The target is a minor capsid protein from Bacillales, or possibly one domain of it. Its binding site combines strands bearing aromatic and aliphatic side chains with neighboring loops and a lysine-rich stretch near the N-terminus.

Target sequence: MSRLKPIPKKLLIHTVKYEEYLGSSRNGDIYADEITVNHVLIHPSFQVKRTIMGDDRQIKAVIFIDHKHSKPFAEMKPKSKVHFKGKDWIVNACAPIYAFSTTPHHYEVELI

Starting design, a 64-residue minibinder: SEEEDNRRLKNAIREVLQELMEESPPIRDEAKDILKELEDAKPEELEEIIRQIIALNARYPDDQ

Predicted starting complex, target first:
Amino acid sequence: MSRLKPIPKKLLIHTVKYEEYLGSSRNGDIYADEITVNHVLIHPSFQVKRTIMGDDRQIKAVIFIDHKHSKPFAEMKPKSKVHFKGKDWIVNACAPIYAFSTTPHHYEVELI
Amino acid sequence: SEEEDNRRLKNAIREVLQELMEESPPIRDEAKDILKELEDAKPEELEEIIRQIIALNARYPDDQ
């Protein structure tokens, strides 16, 4: 039995590139090899959030990642890089959205 | 282009809402109201509409 309907695939019109933050070193931050995340929705945001830098500012965009249609379906880690249409963002937070299940229905990823 | 992406998204939203209106009566009226909001929506208003559609769609699980 399906728990809840996924985000309609028709809305998941975007593909982004993602480099996971692995930590810092004396020579700067370390990132994993770039991967492609298919079937997501990236949209401008007007929400104000506390950033990983400790200030409050308007989040620039949100990514919706769906459990059924997005490939891969995985969290995006704070401080990670996202690339889309020649623009670069940093992941501020990744919120799992649970819809009456112990596993996330989708993620909403805040980009700064 | 950004204009093309907005047009594609708005069209996709419209199609989803039309499909939801074919669902049971509890979600038909809600979907219709969101569709009216969509027609006059500015780009900055689409984020909330997207969340409304996701929530509406998720509240009415598959009947299987």
């Amino acid at each position: 039995m399906s728990r809840l309907k996924p985000i309609p695939k028709k809305l998941l019109i975007h593909t982004v590139k993602y480099e996971e933050y692995l930590g810092s070193s004396r020579n700067g931050d370390i990132y994993a090899d770039e991967i492609t995340v298919n079937h997501v929705l990236i949209h401008p945001s007007f929400q104000v959030k506390r950033t990983i830098m400790g200030d409050d500012r308007q989040i620039k965009a949100v990514i919706f990642i769906d459990h059924k249609h997005s490939k891969p379906f995985a969290e995006m880690k704070p401080k990670s890089k996202v690339h889309f249409k020649g623009k670069d963002w940093i992941v501020n937070a990744c919120a799992p959205i649970y819809a009456f299940s112990t596993t996330p229905h989708h993620y909403e990823v805040e980009l700064i | 282009s950004e204009e093309e992406d907005n047009r594609r998204l708005k069209n996709a939203i419209r199609e989803v809402l039309q499909e939801l209106m074919e669902e049971s009566p509890p979600i038909r009226d809600e979907a219709k109201d969101i569709l009216k909001e969509l027609e006059d929506a500015k780009p900055e208003e689409l984020e909330e509409i997207i969340r409304q559609i996701i929530a509406l769609n998720a509240r009415y699980p598959d009947d299987q």

All structures and outcomes described here were computed, and none was measured by experiment. The binder met the target mainly through its first and third helices and its C-terminal tail. Each variant was made from the best design so far and compared with it.

## Variant 1: E47Y

Consider E47Y, which was predicted to worsen binding. Glu47, in the binder's third helix, had hydrogen-bonded to the target loop at Ser45, Gln47 and the backbone of Phe46. Tyrosine instead lay against the target's Val62 and Phe64 and hydrogen-bonded to its Glu108. The new contacts apparently did not make up for leaving the loop, and the edit was dropped.

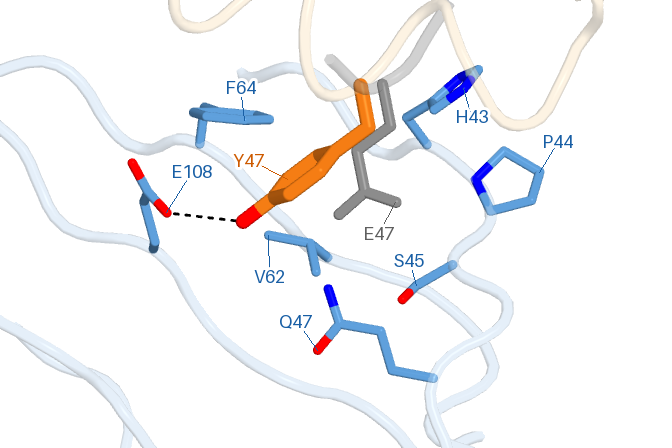
E47Y near target Ser45, Gln47, Val62, Phe64 and Glu108, with the old side chain gray, the new one orange and target residues blue. Dashes in these pictures mark polar contacts in a single prediction; a bond that most other predictions lack is treated as absent in the text.

## Variant 2: E19A and E47D

What E19A and E47D did to predicted binding was weaken it. Alanine in the first helix lost the salt bridge from Glu19 to target Lys10. Aspartate, a carbon shorter than glutamate, only grazed target His43, Pro44 and Ser45 and lost the hydrogen bonds to the loop. Either loss could have been responsible, and neither edit was kept.

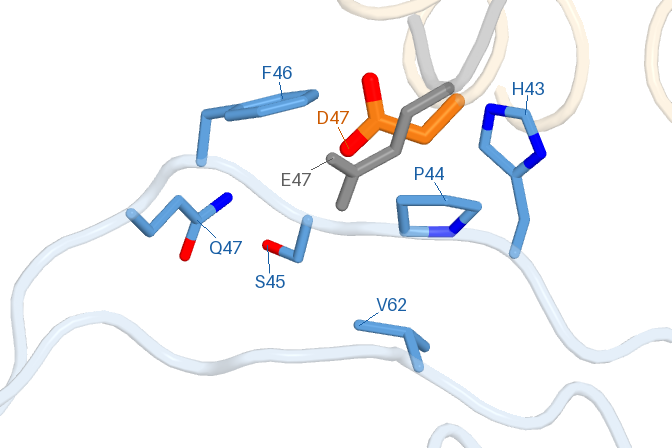
E47D beside target His43, Pro44, Ser45 and Gln47.

## Variant 3: E47S

For the E47S variant, the interface was predicted to bind worse. Serine hydrogen-bonded to the backbone of target Pro44 but seemed too short to replace glutamate's bonds further along the loop. As in the preceding variants, binder Glu23 also lost its salt bridge to target Lys5. Glu47 stayed.

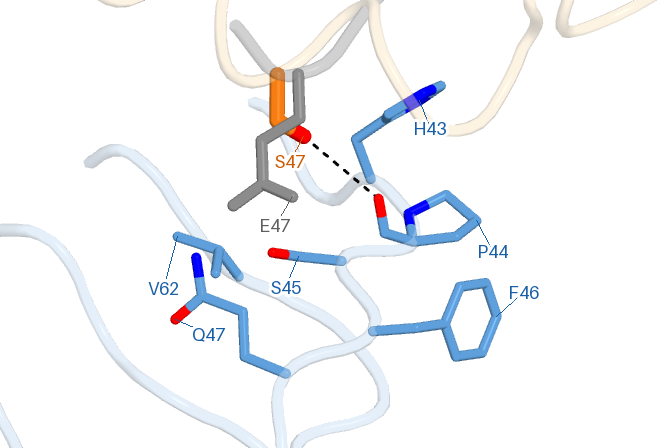
E47S beside target Pro44, Ser45, Phe46 and Gln47.

## Variant 4: E47V

Binding after E47V was predicted to be about the same. Valine gave up the loop hydrogen bonds but rested against target His43 and Phe64, and the binder's Glu23 salt bridge survived. Compact nonpolar contact may therefore have substituted for polar contact here. With no gain, the edit was set aside.

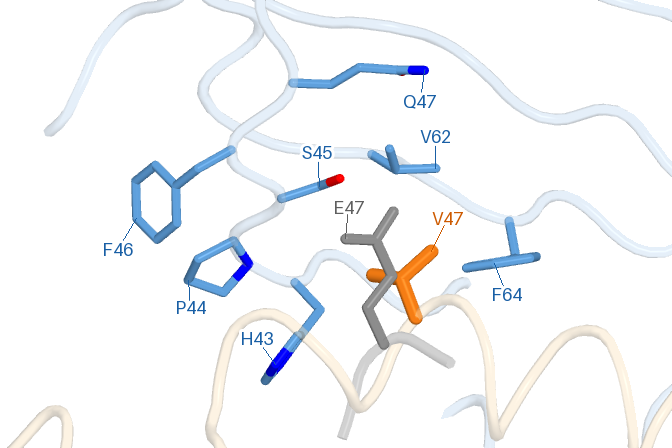
E47V near target His43, Ser45 and Phe64.

## Variant 5: E44D and D62E

Consider E44D with D62E, a pair predicted to leave binding essentially alone. Binder residue 44, in the third helix, still touched target Phe46 as aspartate. In the tail, the longer Glu62 stayed against target Lys5 and added a salt bridge to Lys68. Exposed salt bridges often contribute little because water competes for the charges. Neither edit was retained.

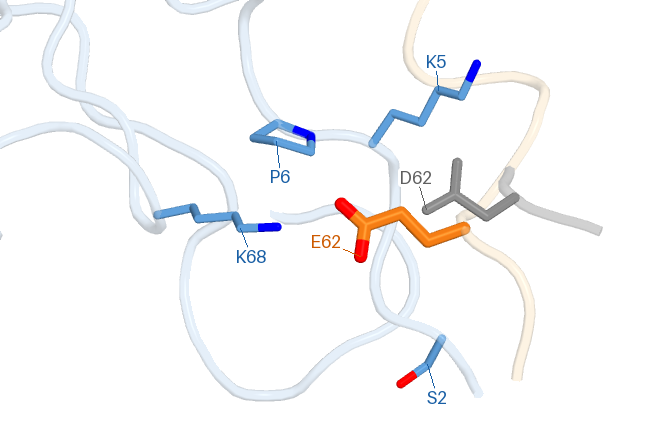
D62E near target Lys5 and Lys68.

## Variant 6: R51Q and N57Q

What R51Q and N57Q did to computed binding was leave it much as it was. Both lay in the third helix. Gln51 kept arginine's contact with target Phe64 and replaced its salt bridge to Glu108 with a hydrogen bond. Gln57 remained against target Lys5 and Pro8 but lost asparagine's bond to the Pro6 backbone. These substitutes seemed adequate but were not adopted.

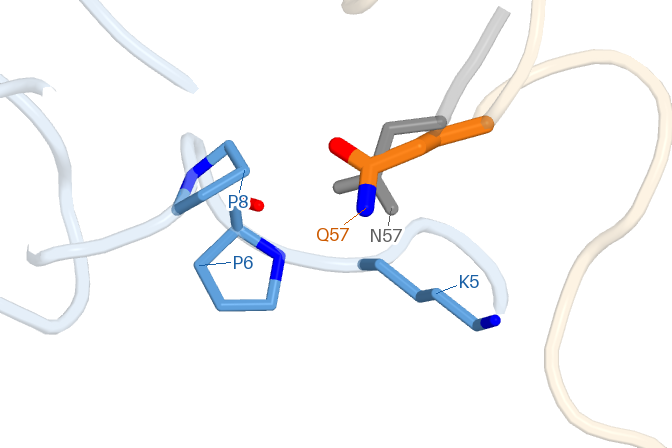
N57Q beside target Lys5, Pro6 and Pro8.

## Variant 7: P43S and I50V

For the variant with P43S and I50V, the interface was predicted to bind better. In the third helix, Pro43 had only brushed target His43, whereas Ser43 hydrogen-bonded to it through the backbone. The smaller Val50 kept isoleucine's contacts with target Leu41 and Phe64 but released His43, which now met binder Leu46.

The helix may have settled more comfortably against the target. However, similar shifts around target His43 had appeared in variants that did not improve, so the contacts did not fully explain the gain, and neither edit could be credited alone. Both were carried forward in the new best design so far.

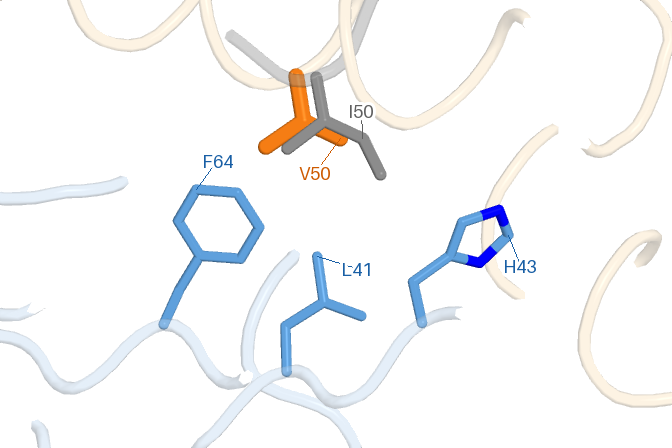
I50V among target Leu41, His43 and Phe64.

## Variant 8: E19D and E44K

Binding after E19D and E44K was predicted to be little changed. Binder Asp19 preserved the salt bridge to target Lys10, and binder Lys44 lay against target Phe46 as glutamate had. Tolerance of this charge reversal suggested that the contact relied on the side chain's carbon atoms. The pair was not kept.

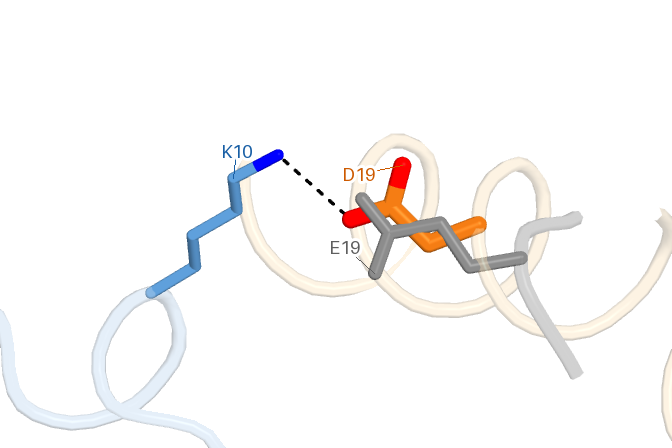
E19D beside target Lys10.

## Variant 9: I54W

Consider I54W, which was expected from the model to worsen binding. Ile54, in the third helix, had sat against the target's hydrophobic Ile7 and Phe64. Tryptophan left both for target Ile97, His105 and His106, hydrogen-bonding to His105. The indole ring was probably too large for the original space, and the edit was discarded.

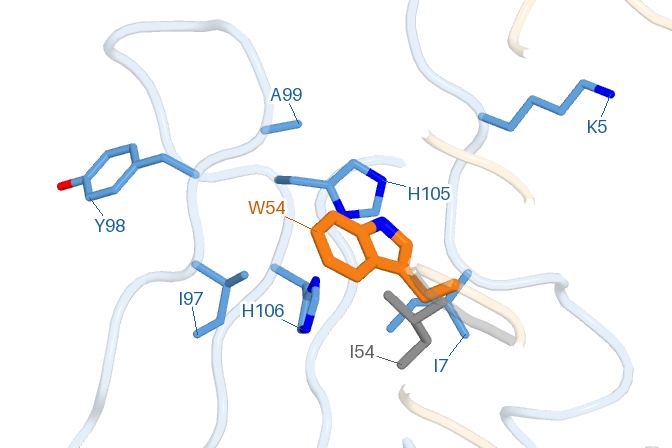
I54W among target Ile7, Ile97, His105 and His106.

## Variant 10: E47D and Y60S

What E47D and Y60S did to predicted binding was leave it roughly as it was. This time binder Asp47 held a hydrogen bond to target Ser45 and touched Phe64, though the bond to Gln47 was lost. In the tail, Ser60 hydrogen-bonded to target Lys5, which tyrosine had scarcely reached. The contrast with variant 2 could have reflected either the accompanying edit or the altered third helix. Neither edit was carried forward.

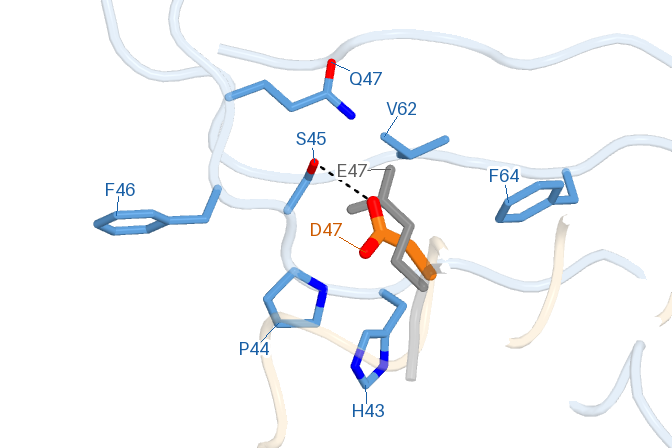
E47D near target Ser45, Gln47 and Phe64.

## Variant 11: E15S

For the E15S variant, the interface was predicted to bind about equally well. In the first helix, glutamate's salt bridge to target Lys10 became a hydrogen bond from serine. Binder Glu19 was still available to pair with that lysine, which may have made the charge dispensable. Glu15 was left in place.

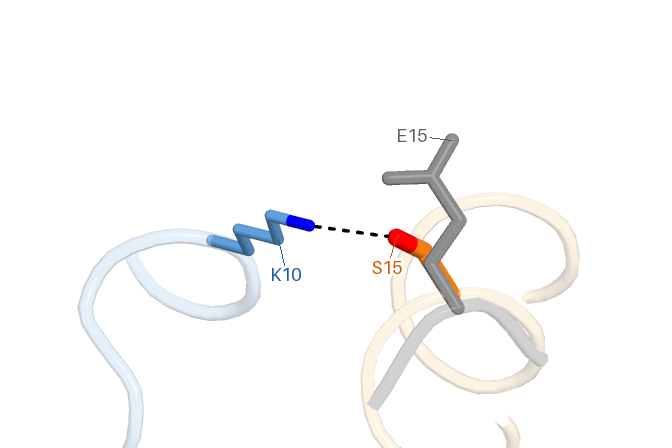
E15S beside target Lys10.

## Variant 12: R59M

Binding after R59M was computed to be about the same. Neither arginine nor methionine, at the end of the third helix, made lasting contact with the target, so the change had little to act on. It was not retained.

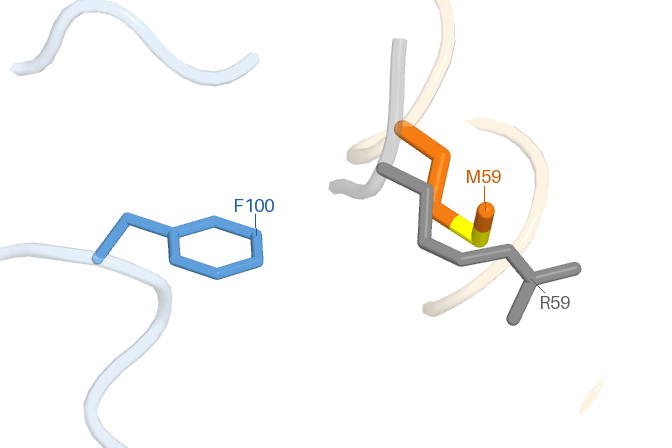
R59M with target Phe100.

## Variant 13: N57M and D63E

Consider N57M with D63E, which together were predicted to make little difference to binding. Binder Met57 lay against target Lys5 and Pro8, as asparagine had. In the tail, Asp63 had lacked a stable partner, and glutamate only skimmed target Ser2. The interface gained little, and both edits were set aside.

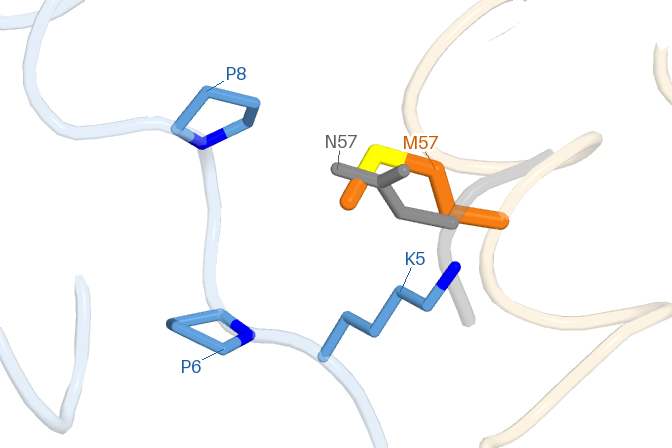
N57M beside target Lys5, Pro6 and Pro8.

## Variant 14: L9N and A58S

What L9N and A58S did to modelled binding was weaken it. Leu9, in the first helix, had covered target Leu41 and His43. Asparagine kept His43 and hydrogen-bonded to target His14 and the Ile42 backbone, but left Leu41. In the third helix, Ala58 had been just within reach of target Phe100, while serine touched target Leu4.

Binder residues 43 and 46 also lost their hold on target His43. Putting a polar group against a hydrophobic patch was a plausible cause, although the edits were not separated. Both were dropped.

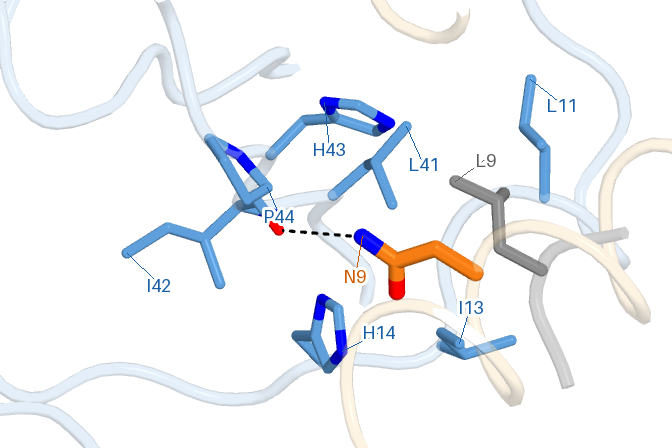
L9N near target His14, Leu41, Ile42 and His43.

## Variant 15: L9Y and N57S

For the variant with L9Y and N57S, the interface was predicted to bind far worse. Binder Tyr9 touched and hydrogen-bonded to target His43 but, like asparagine, left Leu41. Binder Ser57 kept contact with target Lys5 and bonded to the Pro6 backbone, but lost Pro8.

The first helix also lost its salt bridges from Asp5 to target Lys85 and from Glu15 to target Lys10, along with Arg8's contact with target Ile13. The bulky tyrosine may have displaced that helix, though N57S could also have contributed. Neither edit was kept.

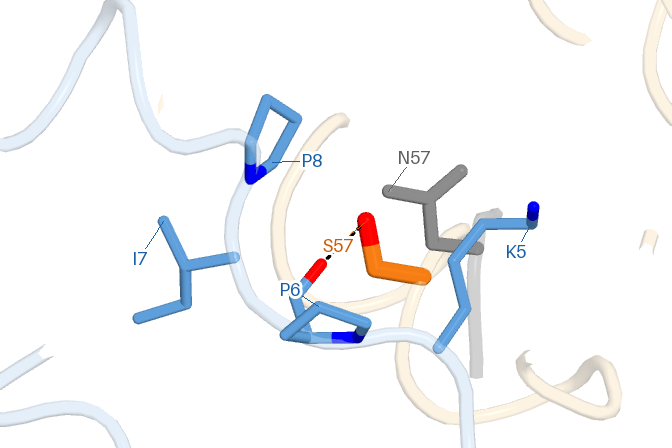
N57S beside target Lys5, Pro6 and Pro8.

## Variant 16: E44F and R59N

Binding after E44F and R59N was predicted to be much the same. Binder Phe44 met target Phe46, yet an aromatic partner seemed to offer no more than glutamate had. Binder residue 59 again stayed clear of the target. The best design so far was unchanged.

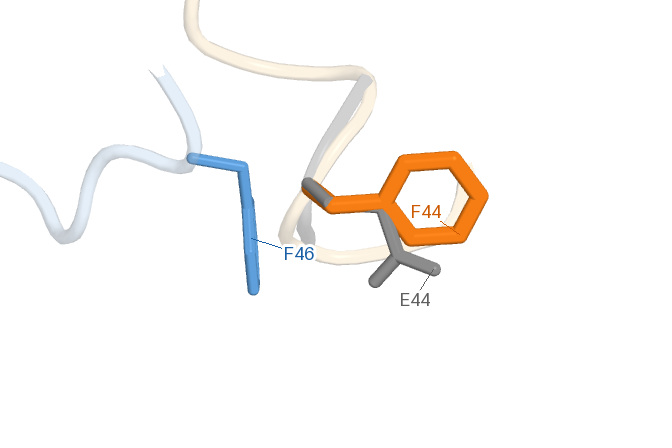
E44F beside target Phe46.

## Variant 17: A58V

Consider A58V, which was predicted to improve binding. Alanine near the end of the third helix had hardly reached target Phe100, whereas valine nestled against both Ala99 and Phe100. Nearby, binder Ile54 gained contact with target His106, and binder Asn57 bonded to the target's Pro6 backbone while losing Pro8. Valine's added methyl groups probably filled a gap beside the nonpolar loop. This single edit was carried forward in the new best design so far.

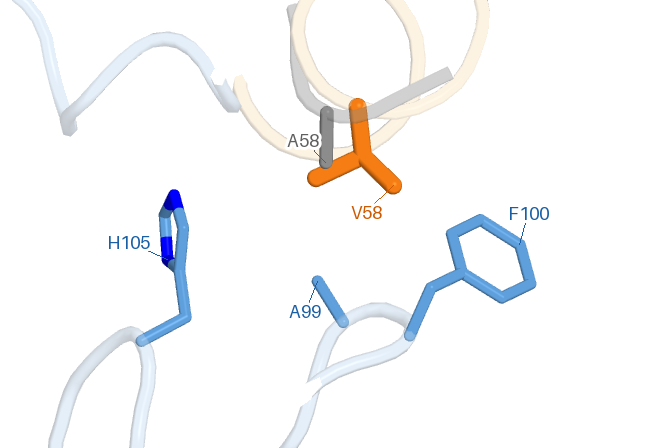
A58V near target Ala99, Phe100 and His105.

## Variant 18: D5S and I13E

What D5S and I13E did to predicted binding was leave it about level. In the first helix, Ser5 replaced aspartate's salt bridge to target Lys85 with a hydrogen bond, and Glu13 touched target Leu11 as isoleucine had. Binder Arg8 no longer sat close to the like-charged Lys85, but binder Leu9 and Ser43 lost their contacts with target His43. Gains and losses may have cancelled, and neither edit was adopted.

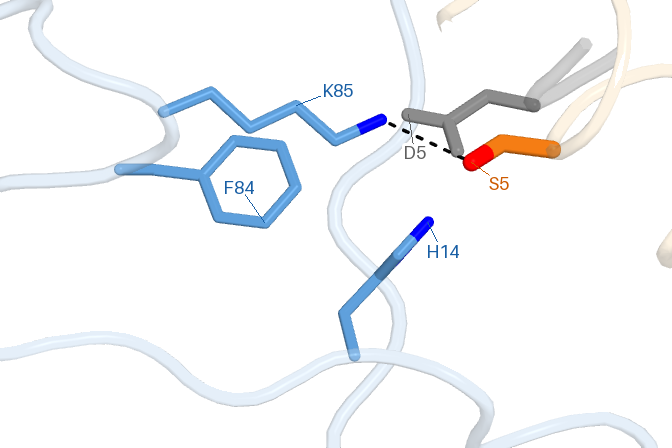
D5S near target His14, Phe84 and Lys85.

## The final design

The best design overall was variant 17, carrying P43S, I50V and A58V. It was predicted to bind far better than the starting design, and its interface was modelled with confidence.

Final sequence: SEEEDNRRLKNAIREVLQELMEESPPIRDEAKDILKELEDAKSEELEEIVRQIIALNVRYPDDQ

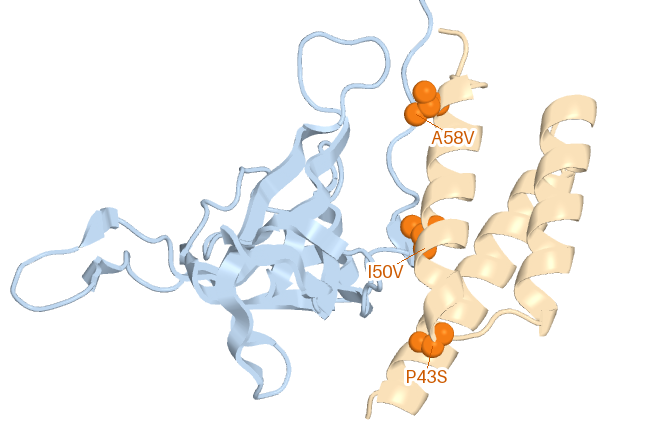
The final complex, with the target pale blue, the binder pale orange and the side chains that differ from the start shown as orange spheres.

## What the target wanted

The predictions favored compact aliphatic side chains at the heart of the interface: binder Leu9 against target Leu41 and His43, Val50 against Leu41 and Phe64, Ile54 against Ile7 and Phe64, and Val58 against Ala99 and Phe100. The benefit of Val58 was shown on its own, whereas Val50 was favored only together with Ser43.

Binder position 47 was best served by glutamate bonding to the target's Ser45 loop or by valine resting on its Phe64, with mixed evidence for aspartate. Polar groups at binder positions 5, 15 and 19 suited the target's Lys85 and Lys10, although individual salt bridges could give way to hydrogen bonds. Binder positions 44 and 59 accepted varied chemistry without predicted gain.

The predictions argued against tryptophan at binder position 54, tyrosine or serine at 47 and, less directly, asparagine or tyrosine at 9. Each of these formed a new hydrogen bond yet belonged to a variant predicted to bind worse, suggesting that this target favored a close fit over added polar contacts.